Designing a minibinder against a GTP pyrophosphokinase family protein

The starting design is a 69-residue minibinder of helices and strands, with no reliable placement on its target, a GTP pyrophosphokinase family protein from Thomasclavelia spiroformis. All structures and binding effects here are computed predictions, not measurements.

Target sequence: MKSPKSIINKLERKKLEKNIEGIKKLNDISGLRVICNYINDIHYIAQLLILQEDVVLIKYNNYITYPKKNGYRSLHLIVTVPVYQNDLLINVPVEIQIRTIAMDCWASLEHELVYKADKKANDEIKQRLKKCAKIMEKTDLEMQKIYMELNHPWQ

Starting binder: RRKPLIVIRVKGGIEIEVFFPGGSEEIFEEPLSEILDSFESSDDFSEEDVLEIIKYLLRILAEVGISNR

Here is the predicted structure of the unmutated complex.
């Protein structure tokens, strides 16, 4: 049975030998986005990650509880990860965004719609997008409730 | 927001995406496709497996960030 550690070790050997030059051409700091089924999964993954000894939390932005003004919901973390360069250990910051499917749906569509409007979405449209964000939040809460009821069945 | 460069789907409905706020996705897509193919061929990842994948990708992103400075 292949484990993630075995797969990762194989990829690291291959990456160093084959495809590292394309990756080195990036100029901007990059991030990782994790899309989960339920709100509780977001908090669980964040907790597991923060507990890792080699990961240091720098910034914790809870946009789930405190959405952005436009209605955006997500959890943003900035962490440092240790990397060796020229035999020196350097702690490098990386951004992680953790969302539910519904949060990602809203964020992706809002971005598409605002981009096409060429920055002229009026107050009515912005308010309707905030309403959609609220509907997505209610959907997240209900879907999580259903999941918990189905996975904790008792007499 | 840009399309994700790589999406890893793990059992239980978790997806992991790499994103770049201002880079060219096409340049990155080819070098990371082997990572995607390797994880997609393994269907039975646990929650601890997700954490290992997340940590690996974070280290890769950090290493790239150093190389571009």
């Amino acid at each position: 049975m292949k484990s993630p550690k075995s797969i990762i070790n194989k990829l690291e050997r291959k990456k160093l030998e084959k495809n590292i030059e394309g990756i080195k051409k990036l100029n901007d700091i990059s991030g990782l986005r994790v899309i989960c089924n339920y709100i509780n999964d977001i908090h669980y993954i964040a907790q597991l990650l923060i507990l890792q000894e080699d990961v240091v939390l720098i910034k914790y932005n809870n946009y789930i509880t405190y959405p952005k003004k436009n209605g955006y919901r997500s959890l943003h973390l900035i962490v440092t990860v240790p990397v060796y360069q020229n035999d020196l250990l350097i702690n490098v910051p990386v951004e992680i965004q953790i969302r539910t499917i519904a949060m990602d749906c809203w964020a992706s569509l809002e971005h598409e719609l605002v981009y096409k409007a060429d920055k002229k979405a009026n107050d009515e449209i912005k308010q309707r997008l905030k309403k959609c964000a609220k509907i997505m939040e209610k959907t997240d809460l209900e879907m999580q409730k259903i999941y918990m009821e189905l996975n904790h069945p008792w007499q | 927001r840009r399309k994700p460069l790589i999406v890893i789907r793990v059992k239980g409905g978790i997806e992991i995406e790499v994103f770049f706020p201002g880079g060219s996705e096409e340049i990155f897509e080819e070098p990371l496709s082997e990572i995607l193919d390797s994880f997609e061929s393994s269907d039975d990842f646990s929650e601890e497996d997700v954490l290992e994948i997340i940590k690996y990708l974070l280290r890769i992103l950090a290493e790239v960030g150093i190389s571009n400075r």

Each mutant carries one or more swaps in the binder and is compared with the template, the best design so far.

1. E34Q removes a charge from the binder's first helix, where Glu34 has no assignable partners. With it installed, the binder is predicted to prove about equivalent. The mutant still finds no definite pose, so contacts tell us nothing, and the template stays.

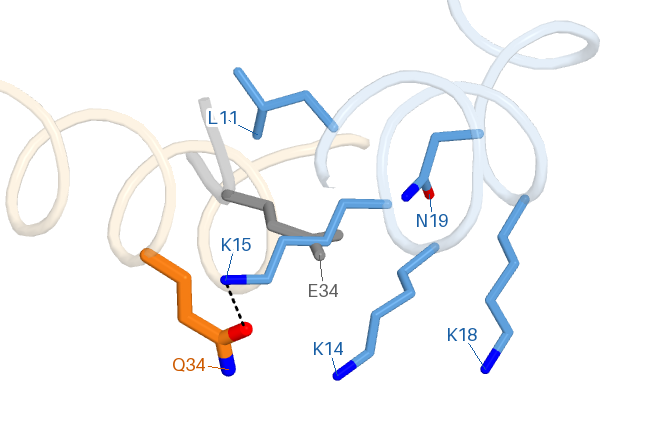
E34Q with target Leu11, Lys14, Lys15 and Lys18; close-ups show the old side chain in gray, the new in orange and target residues in blue. These views use one predicted model apiece and draw its polar contacts as dashes; some don't hold up in repeat predictions, and the text doesn't count them.

2. I14Y changes the second strand, where the partners of Ile14 are likewise unknown. Carrying it, the binder is expected to attach more firmly. A definite pose appears, with Tyr14 against target Cys36, Asp41 and Ile45. The larger ring plausibly covers this patch and anchors the strand. This mutant becomes the template.

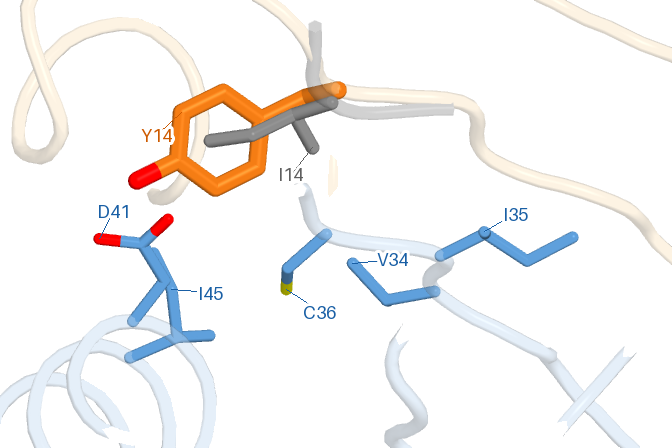
I14Y with target Cys36, Asp41 and Ile45.

3. L51V shortens a residue of the second helix that rests on target Leu48, Leu49 and Gln52. Think of it as neutral for predicted binding. Val51 reaches the same partners, suggesting that a smaller hydrophobic group suffices, while contacts elsewhere are both gained and lost. The template keeps Leu51.

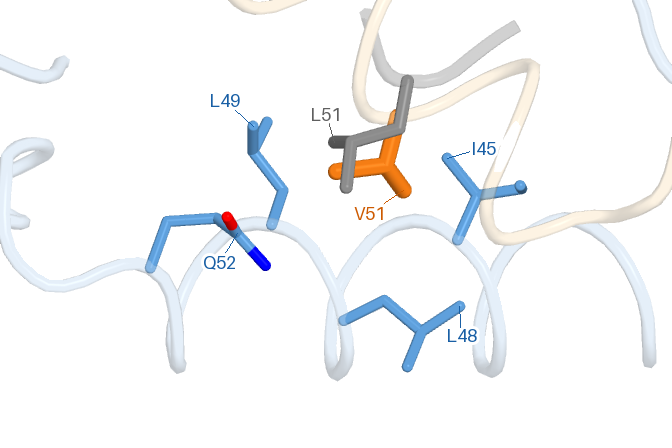
L51V with target Leu48, Leu49 and Gln52.

4. E15D, L51M and L58F come together. Strand residue Glu15 pairs its backbone with target Ile35, Leu51 sits as before, and helical Leu58 nestles among target Leu32, Leu49, Val94 and Ile96. With these installed, the binder is predicted to be inferior. Its pose becomes uncertain. Phenylalanine may crowd the hydrophobic patch, but no single swap can be blamed, and none is kept.

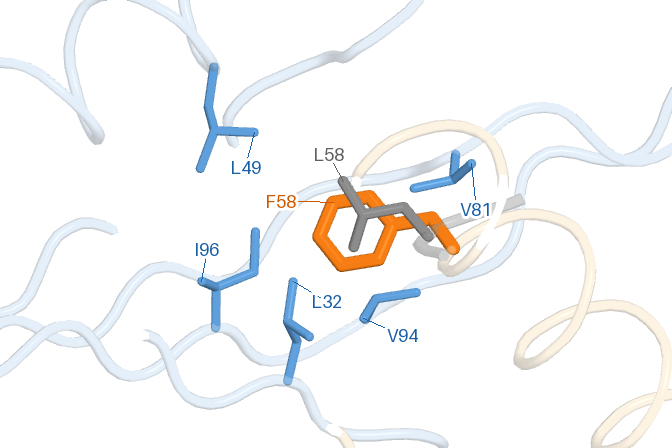
L58F with target Leu32, Leu49, Val94 and Ile96.

5. L61T replaces a second-helix leucine that touches target Ile29, Gly31 and Val94. Carrying it, the binder is expected to hold less firmly. Again no dependable pose emerges, probably because short, polar threonine covers this nonpolar surface poorly. Leu61 stays.

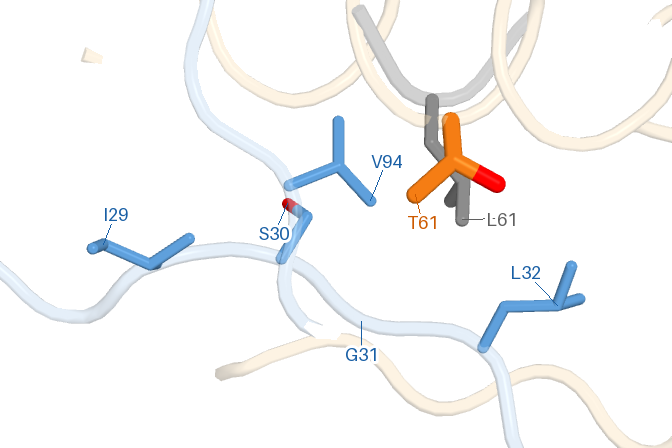
L61T with target Ile29, Gly31 and Val94.

6. G65K adds a side chain late in the second helix, where Gly65 has no lasting target contact. Think of it as a predicted upgrade to binding. Lys65 lies against target Val92 and hydrogen-bonds to the backbone of target Pro93. Elsewhere, binder Lys55 gains a salt bridge with target Asp54. Lysine's reach may help, as may its greater preference for helices. The swap joins the template.

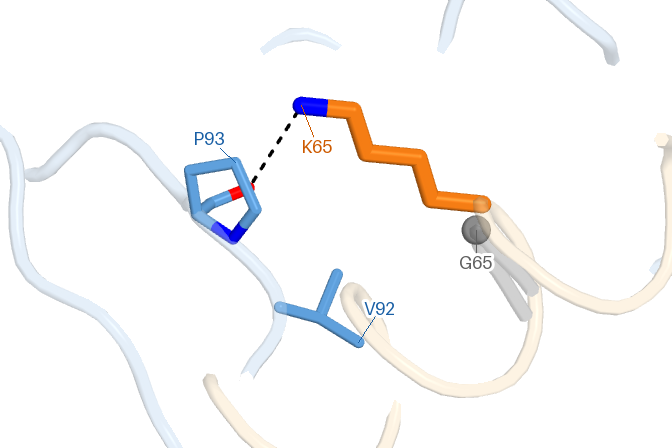
G65K with target Val92 and Pro93.

7. G12D, E17Y and E52D alter a loop, the second strand and the second helix. Gly12 grazes target Asn37, and Glu52 rests on target Lys5. Glu17 forms a salt bridge with target Arg33, though near the like charge of target Asp104. With these installed, the modelled binder proves inferior. The pose moves, Asp12 has no stable partner, and Asp52 meets target Ile8. Tyr17 keeps the backbone bond to target Arg33 but loses the salt bridge, one possible cost among several. All are dropped.

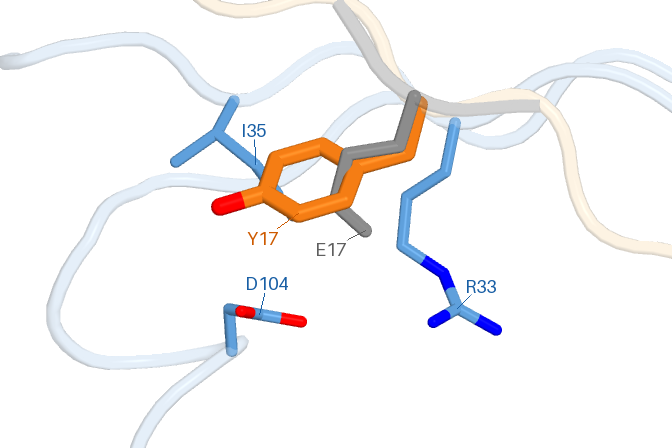
E17Y with target Arg33, Ile35 and Asp104.

8. E52D alone shortens the helical glutamate that touches target Lys5. Carrying it, the binder is predicted to attach less firmly. Asp52 only brushes target Ile8, and binder Tyr56 leaves target Glu12. The charge is unchanged, so shorter reach or aspartate's weaker helix preference may be responsible. This could explain part of the previous result. The template keeps Glu52.

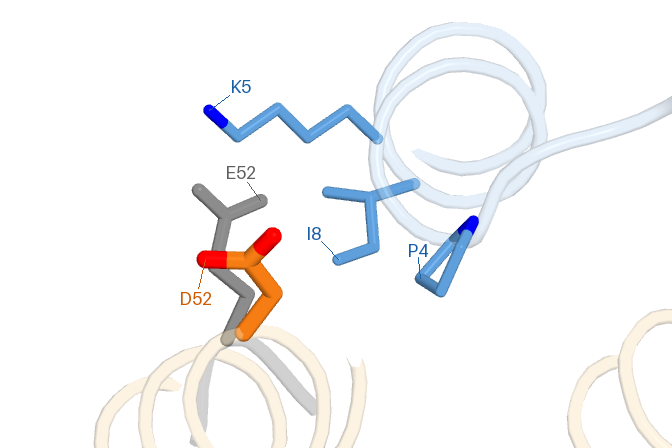
E52D with target Pro4, Lys5 and Ile8.

9. I27E and E47A change the first and second helices. Ile27 skims target Leu26, while Glu47 leans on target Tyr44, close to the negative target Asp41. Think of the pair as an upgrade to computed binding. In a shifted pose, Glu27 has no regular partner and Ala47 still touches target Tyr44. Relief of charge repulsion is a reasonable explanation, although neither swap is tested alone. Both enter the template.

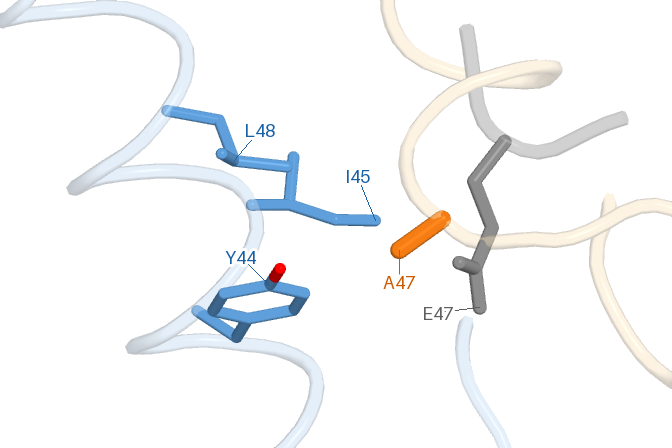
E47A with target Tyr44, Ile45 and Leu48.

10. F28V shrinks a first-helix residue with no consistent target contact. With it installed, the binder is expected to prove inferior. Val28 just reaches target Leu26, the pose changes, and binder Leu58 trades target Val81 and Ile96 for target Leu49. Local contacts do not explain the result; perhaps the ring supports the binder's own fold. Phe28 stays.

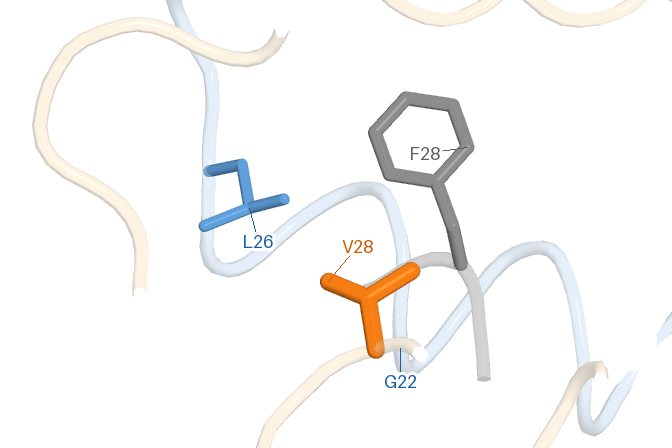
F28V with target Gly22 and Leu26, the old binder overlaid on the new pose.

11. V10L, F19I and R69Q come next. Val10, in the first strand, has no steady partner. Phe19, in the second, pairs its backbone with target Gly31 and touches target Arg33, and terminal Arg69 lies near target Lys10. Carrying these swaps, the binder is predicted to attach more firmly. The pose adjusts, and Ile19 keeps those contacts while adding target Ser30. Neither Leu10 nor Gln69 engages the target consistently. A strand-favoring isoleucine and reduced repulsion between positive charges could each contribute. All three are carried forward.

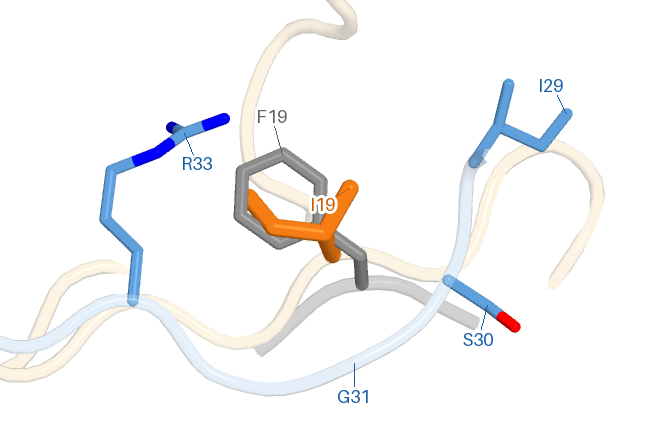
F19I with target Ser30, Gly31 and Arg33.

12. L51V returns on the updated template, where Leu51 still meets target Leu48, Leu49 and Gln52. Think of it as roughly neutral for modelled binding. Val51 retains these partners and adds target Ile45, while binder Leu61 loses target Val94. Either hydrophobic side chain seems adequate, and the template is unchanged.

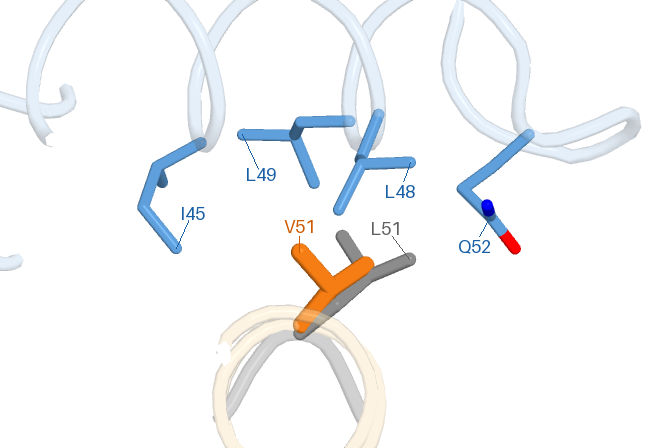
L51V with target Ile45, Leu48, Leu49 and Gln52.

13. R9T, G12N and Y14I span the two strands and their connecting loop. Arg9 has no lasting partner, Gly12 brushes target Asn37, and Tyr14 covers target Cys36 and Ile45. With these installed, the binder is predicted to be far inferior. In an altered pose, Thr9 remains unengaged, Asn12 makes a backbone hydrogen bond with target Asn37, and Ile14 only skims the tyrosine's patch. Given mutant 2, the missing ring is the leading suspect. None is kept.

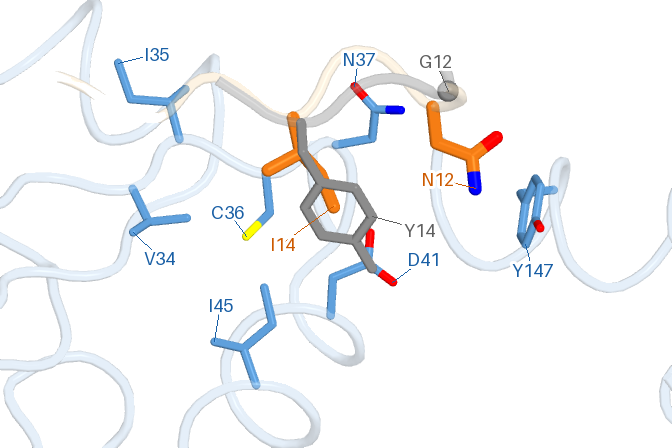
Y14I and G12N with target Cys36, Asn37 and Ile45.

14. Y14I alone replaces the strand tyrosine lying on target Cys36 and Ile45. Carrying it, the binder is expected to attach much less firmly. Ile14 makes no sustained contact, the binder shifts, and its Arg1 loses a backbone hydrogen bond with target His111. This swap is enough for a large predicted loss, supporting the idea that the ring anchors the pose. Tyr14 stays.

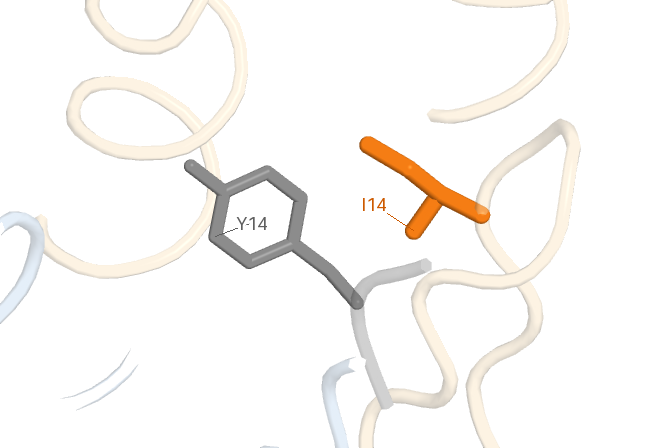
Y14I, with the old binder overlaid on the new pose and no target residue near enough to draw.

15. K3M, E15I and L51V are combined. Loop residue Lys3 has no regular partner, Glu15 pairs with target Ile35, and Leu51 meets target Leu48, Leu49 and Gln52. Think of the set as a predicted downgrade. Each position keeps its contact pattern, though the pose moves and binder Phe20 leaves target Ser30. Since L51V alone appears neutral, suspicion falls on the other swaps or the combination, but the contacts give no clear cause. The template stands.

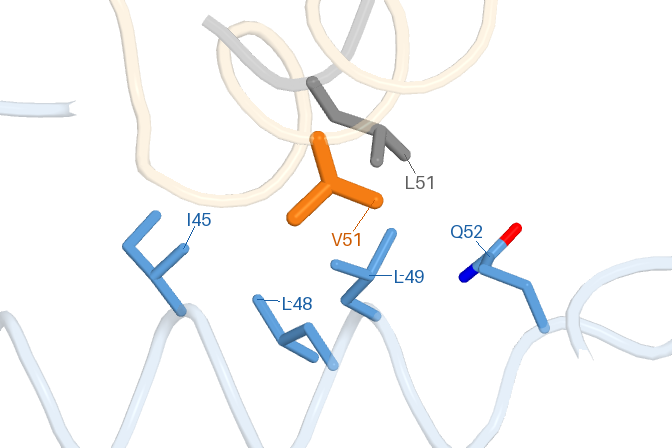
L51V with target Leu48, Leu49 and Gln52, the old binder overlaid on the new pose.

16. E17W, L51Q and K55R alter the second strand and second helix. Glu17 bridges to target Arg33, Leu51 occupies its usual patch, and Lys55 bonds with target Gln52 and Asp54. With these installed, the modelled binder proves far inferior. Trp17 keeps the backbone pairing but lacks the salt bridge, Gln51 puts a polar group against target Leu48 and Leu49, and Arg55 preserves lysine's bonds. The first two changes look costlier, though their effects cannot be separated. All are discarded.

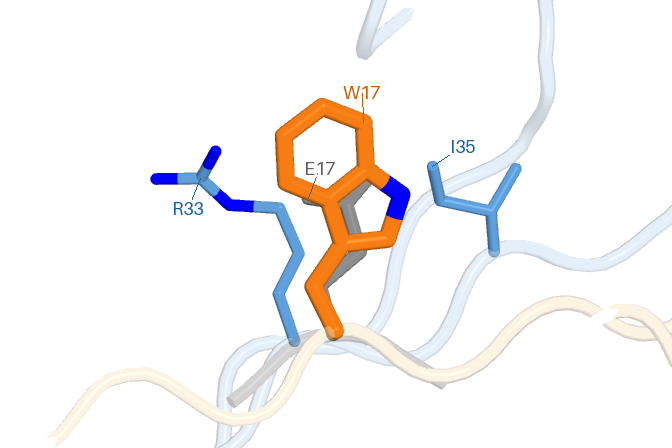
E17W with target Arg33 and Ile35.

The best design overall is mutant 11, carrying V10L, I14Y, F19I, I27E, E47A, G65K and R69Q. It is predicted to bind far better than the start, and its interface is modelled with confidence.

Final binder: RRKPLIVIRLKGGYEIEVIFPGGSEEEFEEPLSEILDSFESSDDFSAEDVLEIIKYLLRILAEVKISNQ

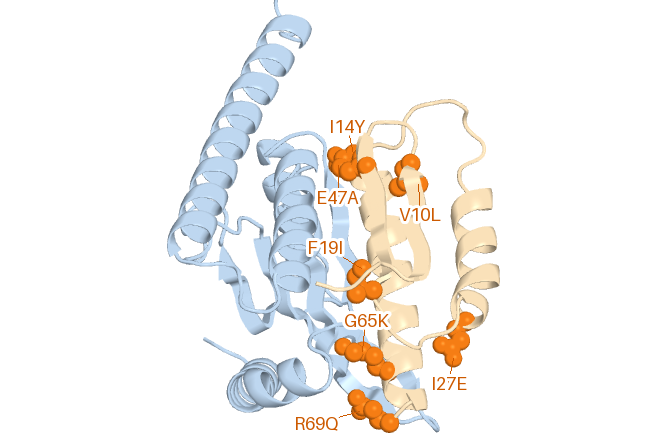
The final complex, with the target pale blue, the binder pale orange and side chains that differ from the start as orange spheres.

Against this target, the predictions favor a binder strand whose positions 15, 17 and 19 pair backbone to backbone with target Ile35, Arg33 and Gly31. The clearest side-chain preference is tyrosine at binder position 14, over target Cys36 and Ile45. Binder Glu17, facing target Arg33, and binder Ile19 also appear suitable, though both are tested only in combinations.

The predictions also favor a helix that lays Leu51, Leu58 and Leu61 on the target's hydrophobic surface, with valine tolerated at 51. Binder Lys55 reaches target Asp54, binder Lys65 reaches the backbone of target Pro93, and a small uncharged residue seems to suit position 47. The binder swaps to avoid are Y14I above all, then L61T, E52D and F28V. More tentatively, avoid removing the charge at 17, adding a polar group at 51 or adding bulk at 58.